The starting design was a 125-residue nanobody set against a carrier domain-containing protein from Actinomycetes. All structures and binding effects described here were predicted by computation, and none was measured in a laboratory.

Starting nanobody: EVQLVESGGGLVQAGGSLRLFCAASGFTEPILFMAWLRQAPGKRREWVAYIKIFGRTLYADSVRDRFTISRDNAKNTVSLQMNSLKPEDTAIYFCAANNNLGRRGPGREEGYEHWGQGTQVTVSS

Target: MVVRERLAAMVATASDGAVTAKEALAATVPLSALGVTSLAQMRLIDAVETEFGVEIDLSGEGFDLLDDLDALERYIAASGRSGS

A model of the two together, with the target as the first chain:
């Protein structure tokens, strides 16, 4: 499964179906504008860190990762390929 | 009414250990981040560690491997075990929490809406 499609499925799971995988993939607005709550975003972060073995560093300015599947996908790719 | 109450601060000799506690009450929504920040004399308040609602942690480089943050979600408490203390760790330590993801991250003081009054930790050489 393509990483973006996997992330969309994780959004659906994290939001308890409030936002479907299809809606997440098709989104042209931030996920929070579709109804993904802060708690659901935290569930998504936890699931991503667990599945992809990455640490999402929220100490910086990149909080937009939580609203944007493309940004999150790029973050995962950079974290997994840096220095290897 | 939301309250955070710190305890466990004190005077300790360099190389010693101390455990801080923070109890949160009055929250009606899940607490997404709990954190410890510190302010040394004459310096800005700086982030020390945070722990996310599902247990994952992040530490400032200066305390990594010496400090351990943990939380009890059933009791809404967070603790900071501080080992191998150095005089540079002397500061007022603040418990902080938020139940909302803003555009400011948990590694910044601006990322927290709720604060305790602080507990003094003094490390003598």
């Amino acid at each position: 499964m393509v990483v973006r499609e996997r992330l969309a499925a994780m959004v659906a799971t994290a939001s308890d179906g409030a936002v479907t995988a299809k809606e997440a993939l098709a989104a042209t607005v931030p996920l929070s504008a579709l109804g993904v709550t802060s708690l659901a975003q935290m569930r998504l972060i936890d699931a991503v860190e667990t599945e992809f073995g990455v640490e999402i560093d929220l100490s910086g300015e990149g909080f937009d990762l939580l609203d944007d599947l493309d940004a999150l996908e790029r973050y995962i790719a950079a974290s997994g390929r840096s220095g290897s | 009414e939301v309250q955070l109450v710190e305890s466990g601060g004190g005077l300790v000799q360099a190389g010693g250990s101390l455990r801080l506690f923070c109890a949160a009450s009055g929250f009606t929504e899940p607490i997404l981040f709990m954190a410890w920040l510190r302010q040394a004399p004459g310096k800005r308040r700086e982030w020390v560690a945070y722990i996310k609602i599902f247990g994952r942690t992040l530490y400032a480089d200066s305390v990594r491997d010496r400090f351990t943050i943990s939380r009890d979600n059933a009791k809404n408490t967070v603790s900071l075990q501080m080992n191998s203390l150095k005089p540079e760790d002397t500061a007022i330590y603040f418990c902080a929490a938020n139940n909302n993801l803003g555009r400011r991250g948990p590694g910044r003081e601006e990322g927290y809406e709720h604060w305790g009054q602080g507990t003094q930790v003094t490390v003598s050489s």

Residues are numbered sequentially along each chain, without an antibody numbering scheme. The binder gathered L32 and F33 of CDR1, K52, I53 and F54 of CDR2, and L101 of CDR3 around M42, on a target helix. Binder K52 and R56 met that helix's acidic side, at D46 and E49, while Y50 and CDR3 reached the target loop beyond it. Each variant was built on the running best, initially this design, and compared with it. Substitutions were carried forward only where stated.

The first variant was I53L/F54T/R108S. Both I53 and F54 had rested on target M42, F54 also on R43 and D46, and R108 in CDR3 had paired with target E61. Predicted binding was weaker. No reliable pose emerged, so the lost aromatic ring and the lost charge were both possible causes.

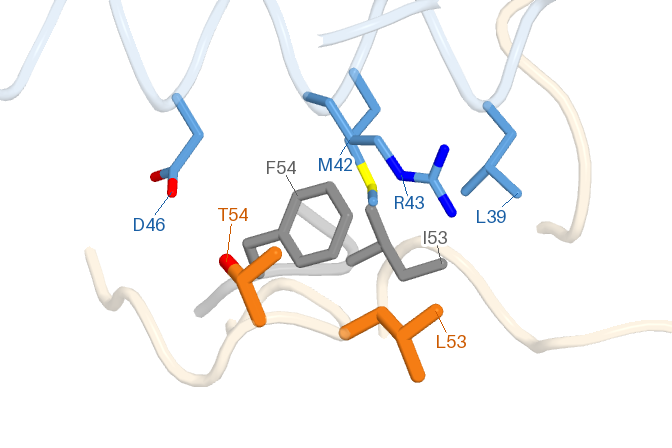
Binder F54T and I53L beside target L39, M42, R43 and D46, with old side chains gray, new ones orange and target residues blue. In every panel, a dashed line is a polar contact in that particular model; only those that persist from model to model count as bonds in the text.

In R56L/T57R/L101Y, the old arginine had bridged to target D46 and E49, its neighbor had grazed target E55, and the leucine had nestled among target S38, Q41, M42 and F63. Predicted affinity decreased. The binder could not be placed with confidence; removing salt bridges or crowding the leucine's site may have been responsible.

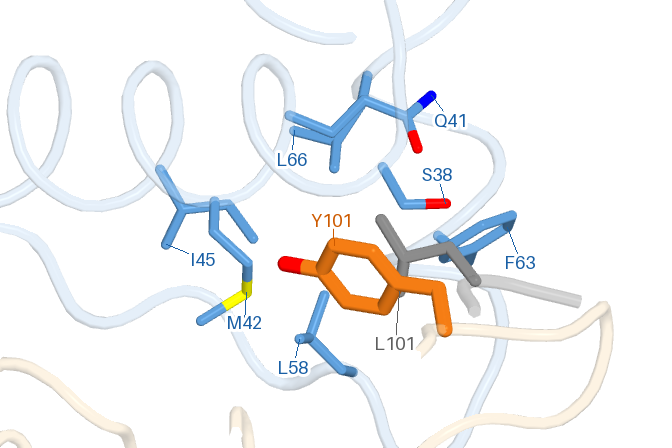
Binder L101Y among target S38, Q41, M42 and F63.

Next came L58K/N100V. Binder L58 in CDR2 had lain against target E55, and N100 in CDR3 had only brushed target S38. The modelled interface improved, and the variant became the running best. K58 kept the packing and added a salt bridge to target E55, while V100 made no lasting contact. Matching the acid with a positive charge was the likelier benefit, although neither substitution was tried alone.

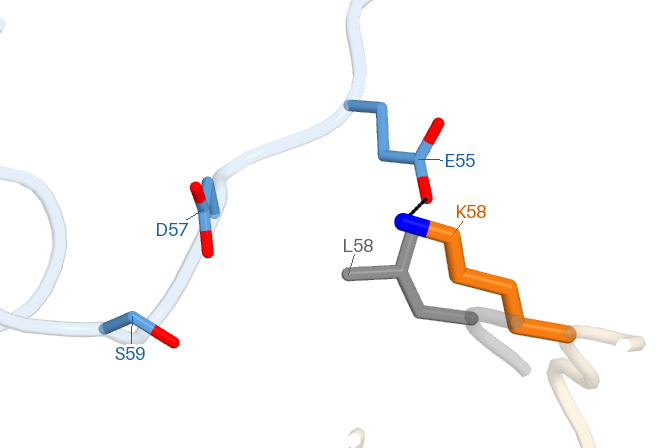
Binder L58K beside target E55, D57 and S59.

K52G/R56Y replaced two CDR2 residues paired with target E49, of which K52 also leaned on target M42. Predicted affinity decreased sharply. There was no dependable pose, but stripping both positive charges probably left the acidic helix without partners.

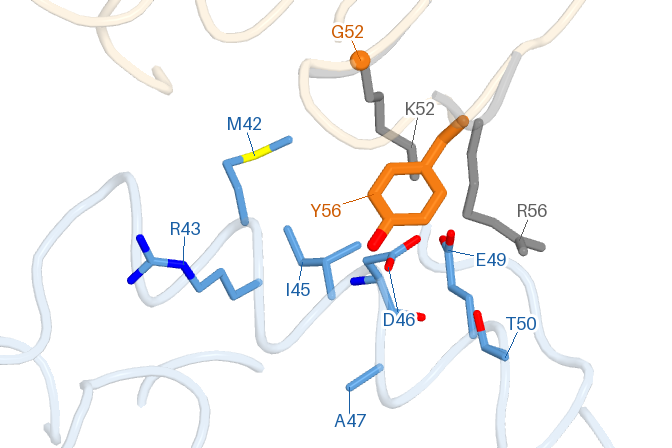
Binder R56Y and K52G, laid onto the earlier pose, near target M42, D46, E49 and T50.

K52R/R104T changed that same lysine, along with a CDR3 arginine that skimmed target S59. The pair was predicted to be helpful and was carried forward. R52 still lay on target M42 but now bridged to both D46 and E49, and binder L101 reached target L66. Arginine's broad guanidinium group can span neighboring carboxylates, a plausible advantage, though T104, still at the margin, may have contributed.

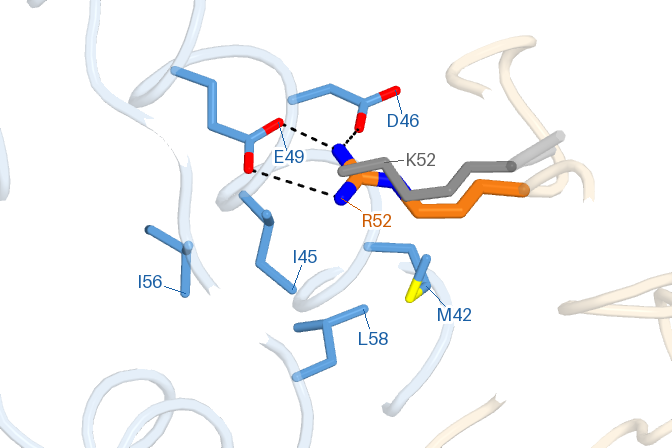
Binder K52R beside target M42, D46 and E49.

In F33Y/R103F/P106Y, F33 had touched target M42 and L58, and P106 target L58. R103 had engaged target G60, F63 and D64. Predicted binding was essentially unchanged, and the running best stood. F103 lost the salt bridge to target D64 but kept the backbone bond to G60 and the packing on F63. Both tyrosines gave up packing on target L58, perhaps offset by a hydrogen bond from the Y106 backbone to target D57.

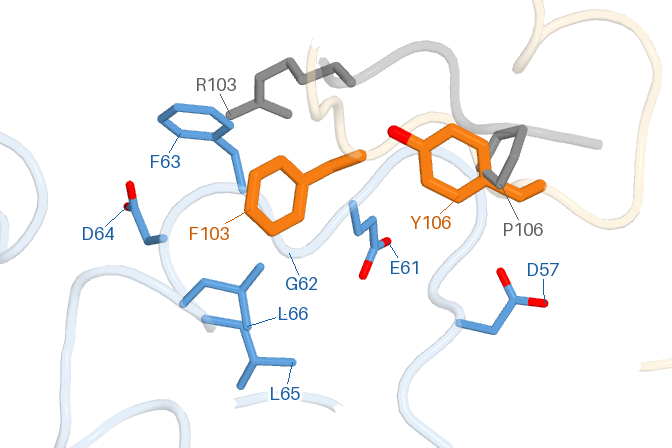
Binder R103F and P106Y near target D57, F63 and D64.

F54V/R56H/L101E altered a ring lying along the target helix, an arginine paired with target E49, and a leucine surrounded by target Q41, M42, F63 and L66. The modelled interface deteriorated severely. With no trustworthy pose, the cause remained uncertain, but a carboxylate would be expected to suit that largely nonpolar site poorly.

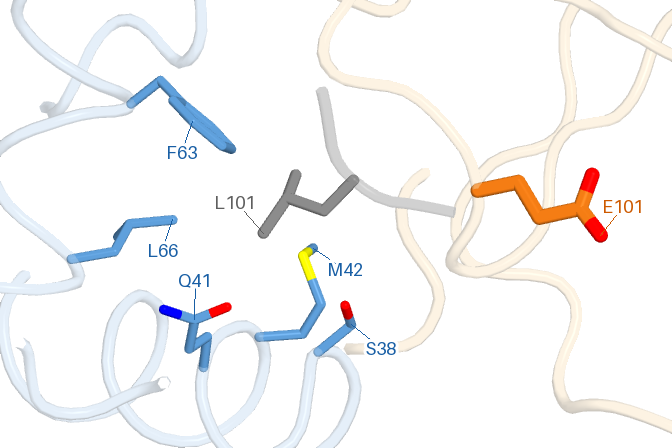
Binder L101E, laid onto the earlier pose, among target Q41, M42, F63 and L66.

Both residues changed in F33L/R52T had touched target M42, with F33 also reaching target L58 and R52 the acids D46 and E49. Predicted binding was far weaker. No convincing pose was found. Threonine is short and uncharged, so the result fitted a need for a long, basic side chain at binder position 52, without isolating it.

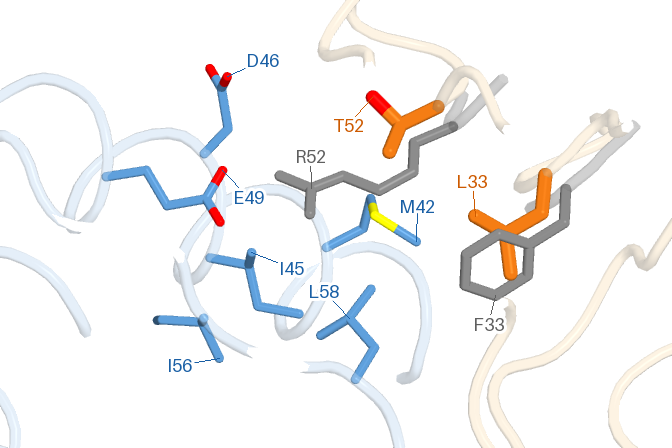
Binder R52T and F33L near target M42, D46, E49 and L58.

P30H/L32E/G102V followed. L32 had rested on target M42, whereas P30 in CDR1 only grazed target L39, and G102 target L58 and F63. The combination was predicted to be very harmful. Its placement was uncertain; a charge beside the methionine could have been costly, as could reshaping loops by replacing proline and glycine.

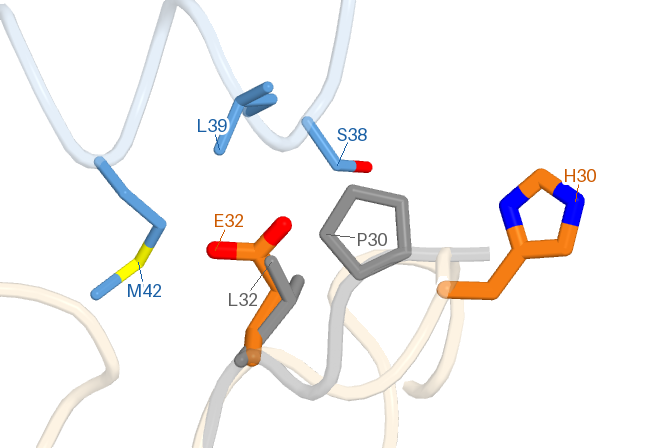
Binder L32E and P30H, laid onto the earlier pose, beside target S38, L39 and M42.

L32Y/G102S/R103G revisited two of those positions and removed the arginine that met target G60, F63 and D64. It was predicted to be harmless but brought no clear gain and was not kept. Y32 spread over target S38, L39 and M42, while S102 and G103 made only glancing contacts. Either R103 mattered little or the tyrosine made up for it.

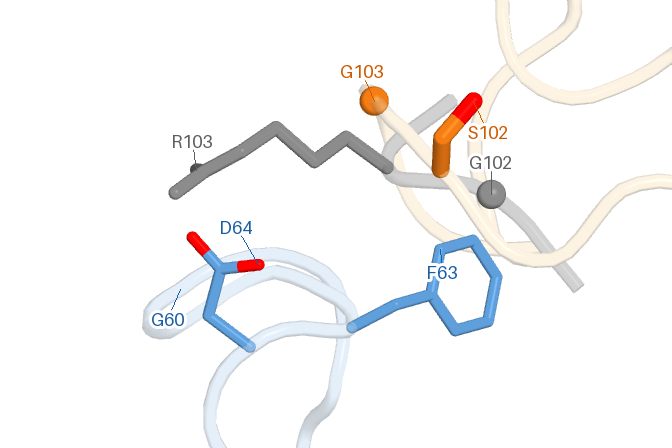
Binder R103G and G102S near target G60, F63 and D64.

In CDR3, T104Y/P106V replaced a threonine that brushed target S59 and a proline resting on target L58. Predicted affinity increased, giving a new running best. V106 touched target L58 and F63 and formed a backbone-to-backbone hydrogen bond with that leucine, while Y104 stayed peripheral. Proline has no amide hydrogen to donate, so valine may have enabled the bond while preserving nonpolar contact, though the two substitutions were not separated.

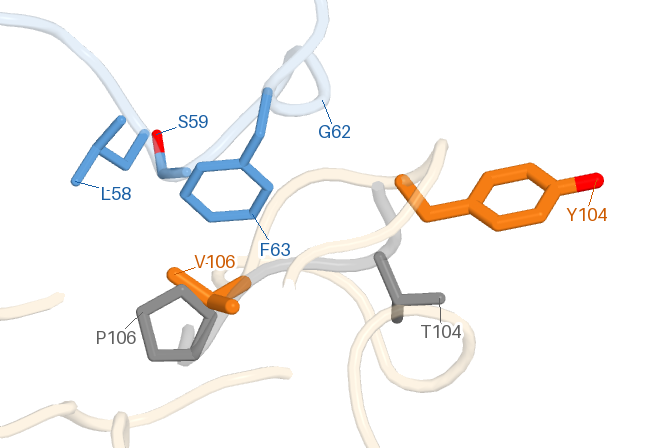
Binder P106V and T104Y beside target L58, S59, G62 and F63.

Before F33Y/G105S, the phenylalanine lay against target M42, L58 and F63, and the glycine skirted the target loop from L58 to G62. The modelled interface deteriorated markedly. Y33 scarcely reached target L58, S105 hydrogen-bonded to target D57, and binder G107 lost its backbone bond to target S59. F33Y had been tolerated in an earlier combination, so the damage probably depended on its surroundings or its partner substitution.

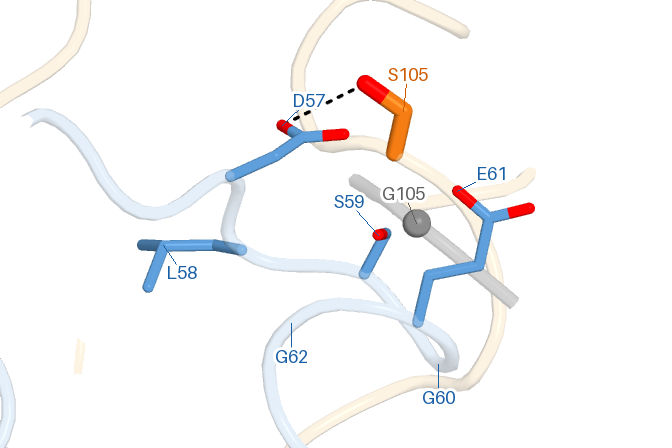
Binder G105S beside the target stretch from D57 to G62.

K58H/Y104L exchanged a lysine paired with target E55 and D57 and a tyrosine lightly touching target E61 to F63. The change was predicted to be harmful. H58 lay against both acids without forming salt bridges, and L104 remained marginal. Histidine is mostly uncharged at neutral pH, which again suggested that charge mattered at binder position 58.

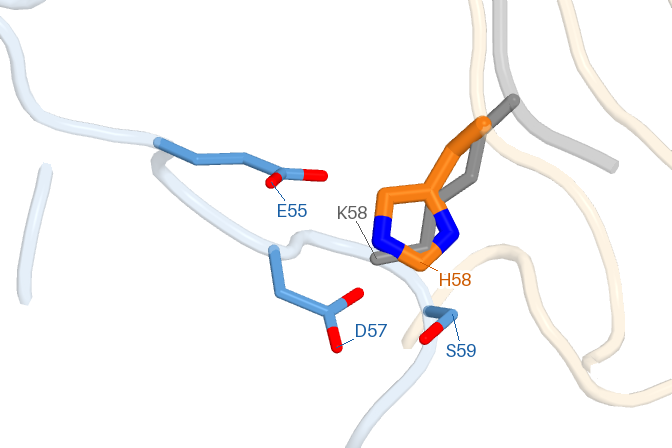
Binder K58H beside target E55, D57 and S59.

G105S/V106L/E113K involved the glycine skirting the target loop, the valine on target L58 and F63, and a CDR3 glutamate with no persistent contact. Predicted binding was stronger, and all three were carried forward. S105 now bonded to the backbone of target S59 and lay against S59, G60 and F63. L106 kept the valine's contacts, K113 stayed unengaged, and binder Y50 regained a bond to the backbone of target L58, although binder F33 lost its packing. The serine had different partners than in F33Y/G105S, suggesting that its value depended on how the loop was seated.

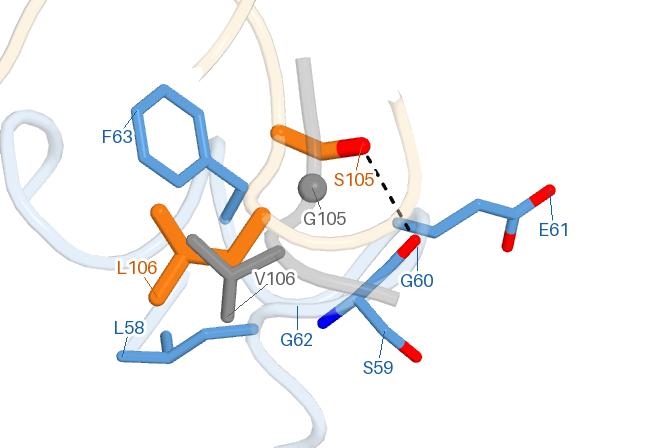
Binder G105S and V106L against target L58, S59, G60 and F63.

In L32I/F54T, the leucine had covered target S38, L39 and M42, and the phenylalanine target R43 and D46. Predicted affinity decreased. I32 no longer reached target M42, and T54 hydrogen-bonded to target D46 but left R43. Binder L101 also slipped off the methionine. One new polar bond apparently did not repay the lost packing.

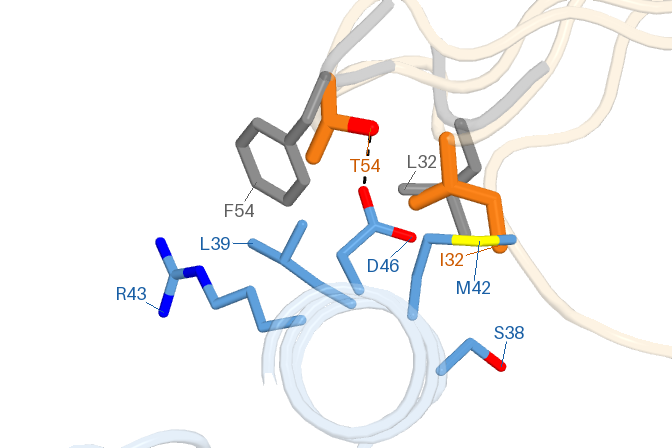
Binder L32I and F54T along target S38, L39, M42, R43 and D46.

R56N/L101Q put neutral amides in place of the arginine that held target D46, E49 and T50 and the leucine seated among target S38, Q41, M42, F63 and L66. Predicted binding was much weaker. N56 made just a hydrogen bond to target E49, and Q101 kept its backbone bond to target S38 but packed only against F63. Lost charge pairing and lost nonpolar contact probably both contributed.

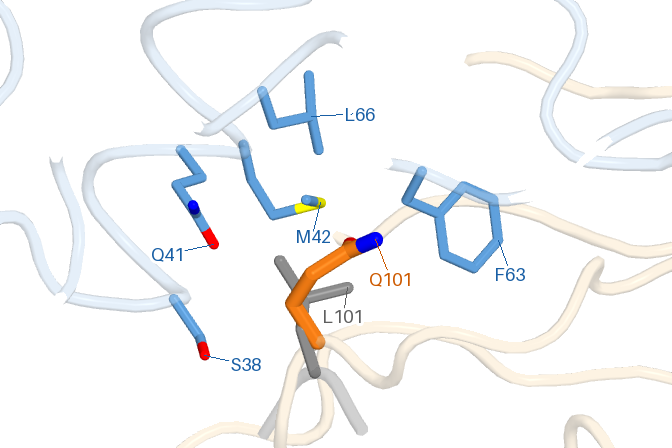
Binder L101Q among target S38, Q41, M42, F63 and L66.

F54R/K58Y replaced the ring on target R43 and D46 and the lysine paired with target E55. A large decrease in predicted affinity followed. R54 bridged to target D46 and Y58 bonded to target E49 and the I56 backbone, but the E55 bridge vanished, and binder R56 lost its links to target D46 and T50. The new arginine may have competed for an acid that already had partners.

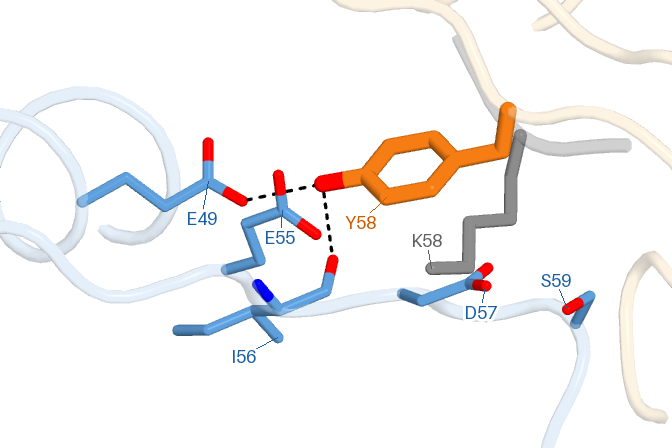
Binder K58Y near target E49, E55, I56 and D57.

L101K/Y104V changed the leucine lodged against target M42, F63 and L66, and a tyrosine that just reached target F63. The modelled interface deteriorated greatly. The pose shifted, leaving K101 with only target S38 and pulling binder L32 off the helix, although V104 gained backbone bonds to target L58 and S59. The nonpolar site seemed unable to accommodate lysine's charge.

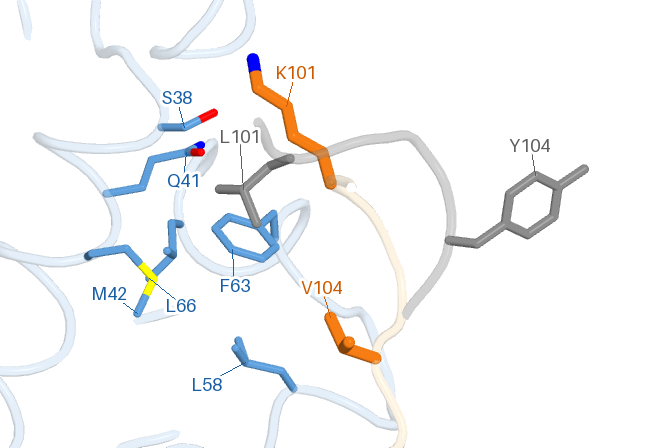
Binder L101K and Y104V near target S38, M42, L58 and F63.

In F33S/Y50F, the phenylalanine by then had no stable target contact, whereas Y50 in CDR2 lay on target L58 and S59 and bonded to that leucine's backbone. The pair was predicted to be highly harmful. Neither new residue held on to the target, and binder framework residue W47 lost target S59. The missing tyrosine hydroxyl was a likely cause, but F33 may also have supported the binder's own loops.

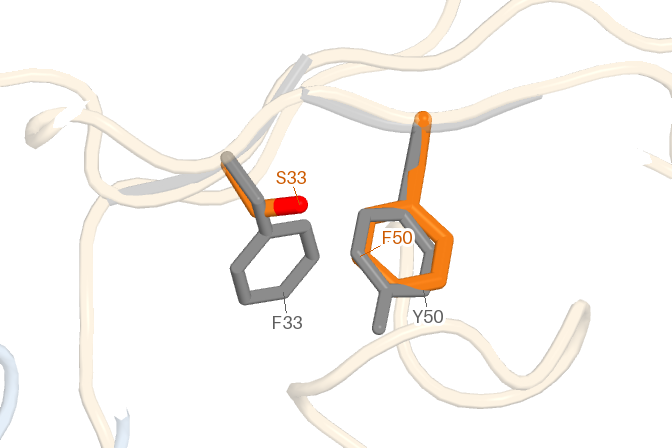
Binder Y50F and F33S, with the old binder laid onto the new pose and no target residue near enough to draw.

The best design overall was the one produced by G105S/V106L/E113K. It differed from the start by K52R/L58K/N100V/R104Y/G105S/P106L/E113K, with far stronger predicted binding and a confidently modelled interface.

Final nanobody: EVQLVESGGGLVQAGGSLRLFCAASGFTEPILFMAWLRQAPGKRREWVAYIRIFGRTKYADSVRDRFTISRDNAKNTVSLQMNSLKPEDTAIYFCAANNVLGRYSLGREEGYKHWGQGTQVTVSS

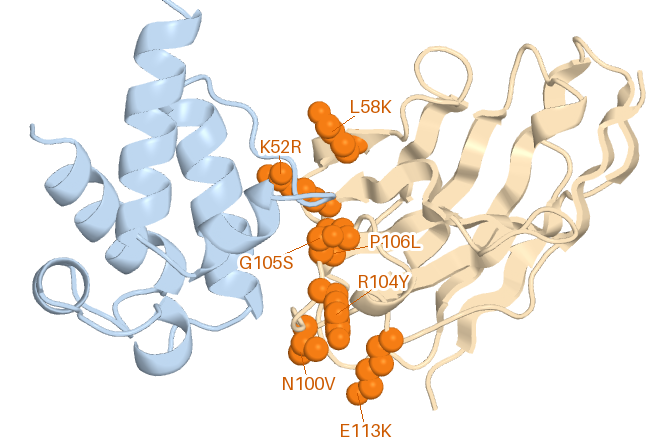
The whole final complex, with the target pale blue, the binder pale orange and side chains that differ from the start as orange spheres.

Against this target, the predictions favored nonpolar packing along the helix, flanked by positive charge. Leucine at binder position 101 suited the site formed by target M42, F63 and L66, supported by phenylalanine at binder position 54 and leucine, or possibly tyrosine, at 32. Arginines at binder positions 52 and 56 matched target D46 and E49, and lysine at binder position 58 matched target E55. Along the target loop, the predictions favored hydrogen bonds to the backbone of L58 and S59, supplied by binder Y50, S105, L106 and G107, with an aliphatic side chain at 106 also covering target F63.

Binder positions 103 and 104 appeared more tolerant. The changes to avoid were charged or polar residues at 101, an acid at 32, loss of positive charge at 52, 56 or 58, loss of the ring at 54, and removal of the Y50 hydroxyl together with the F33 ring. Because every variant combined substitutions, these preferences were inferences from the series as a whole.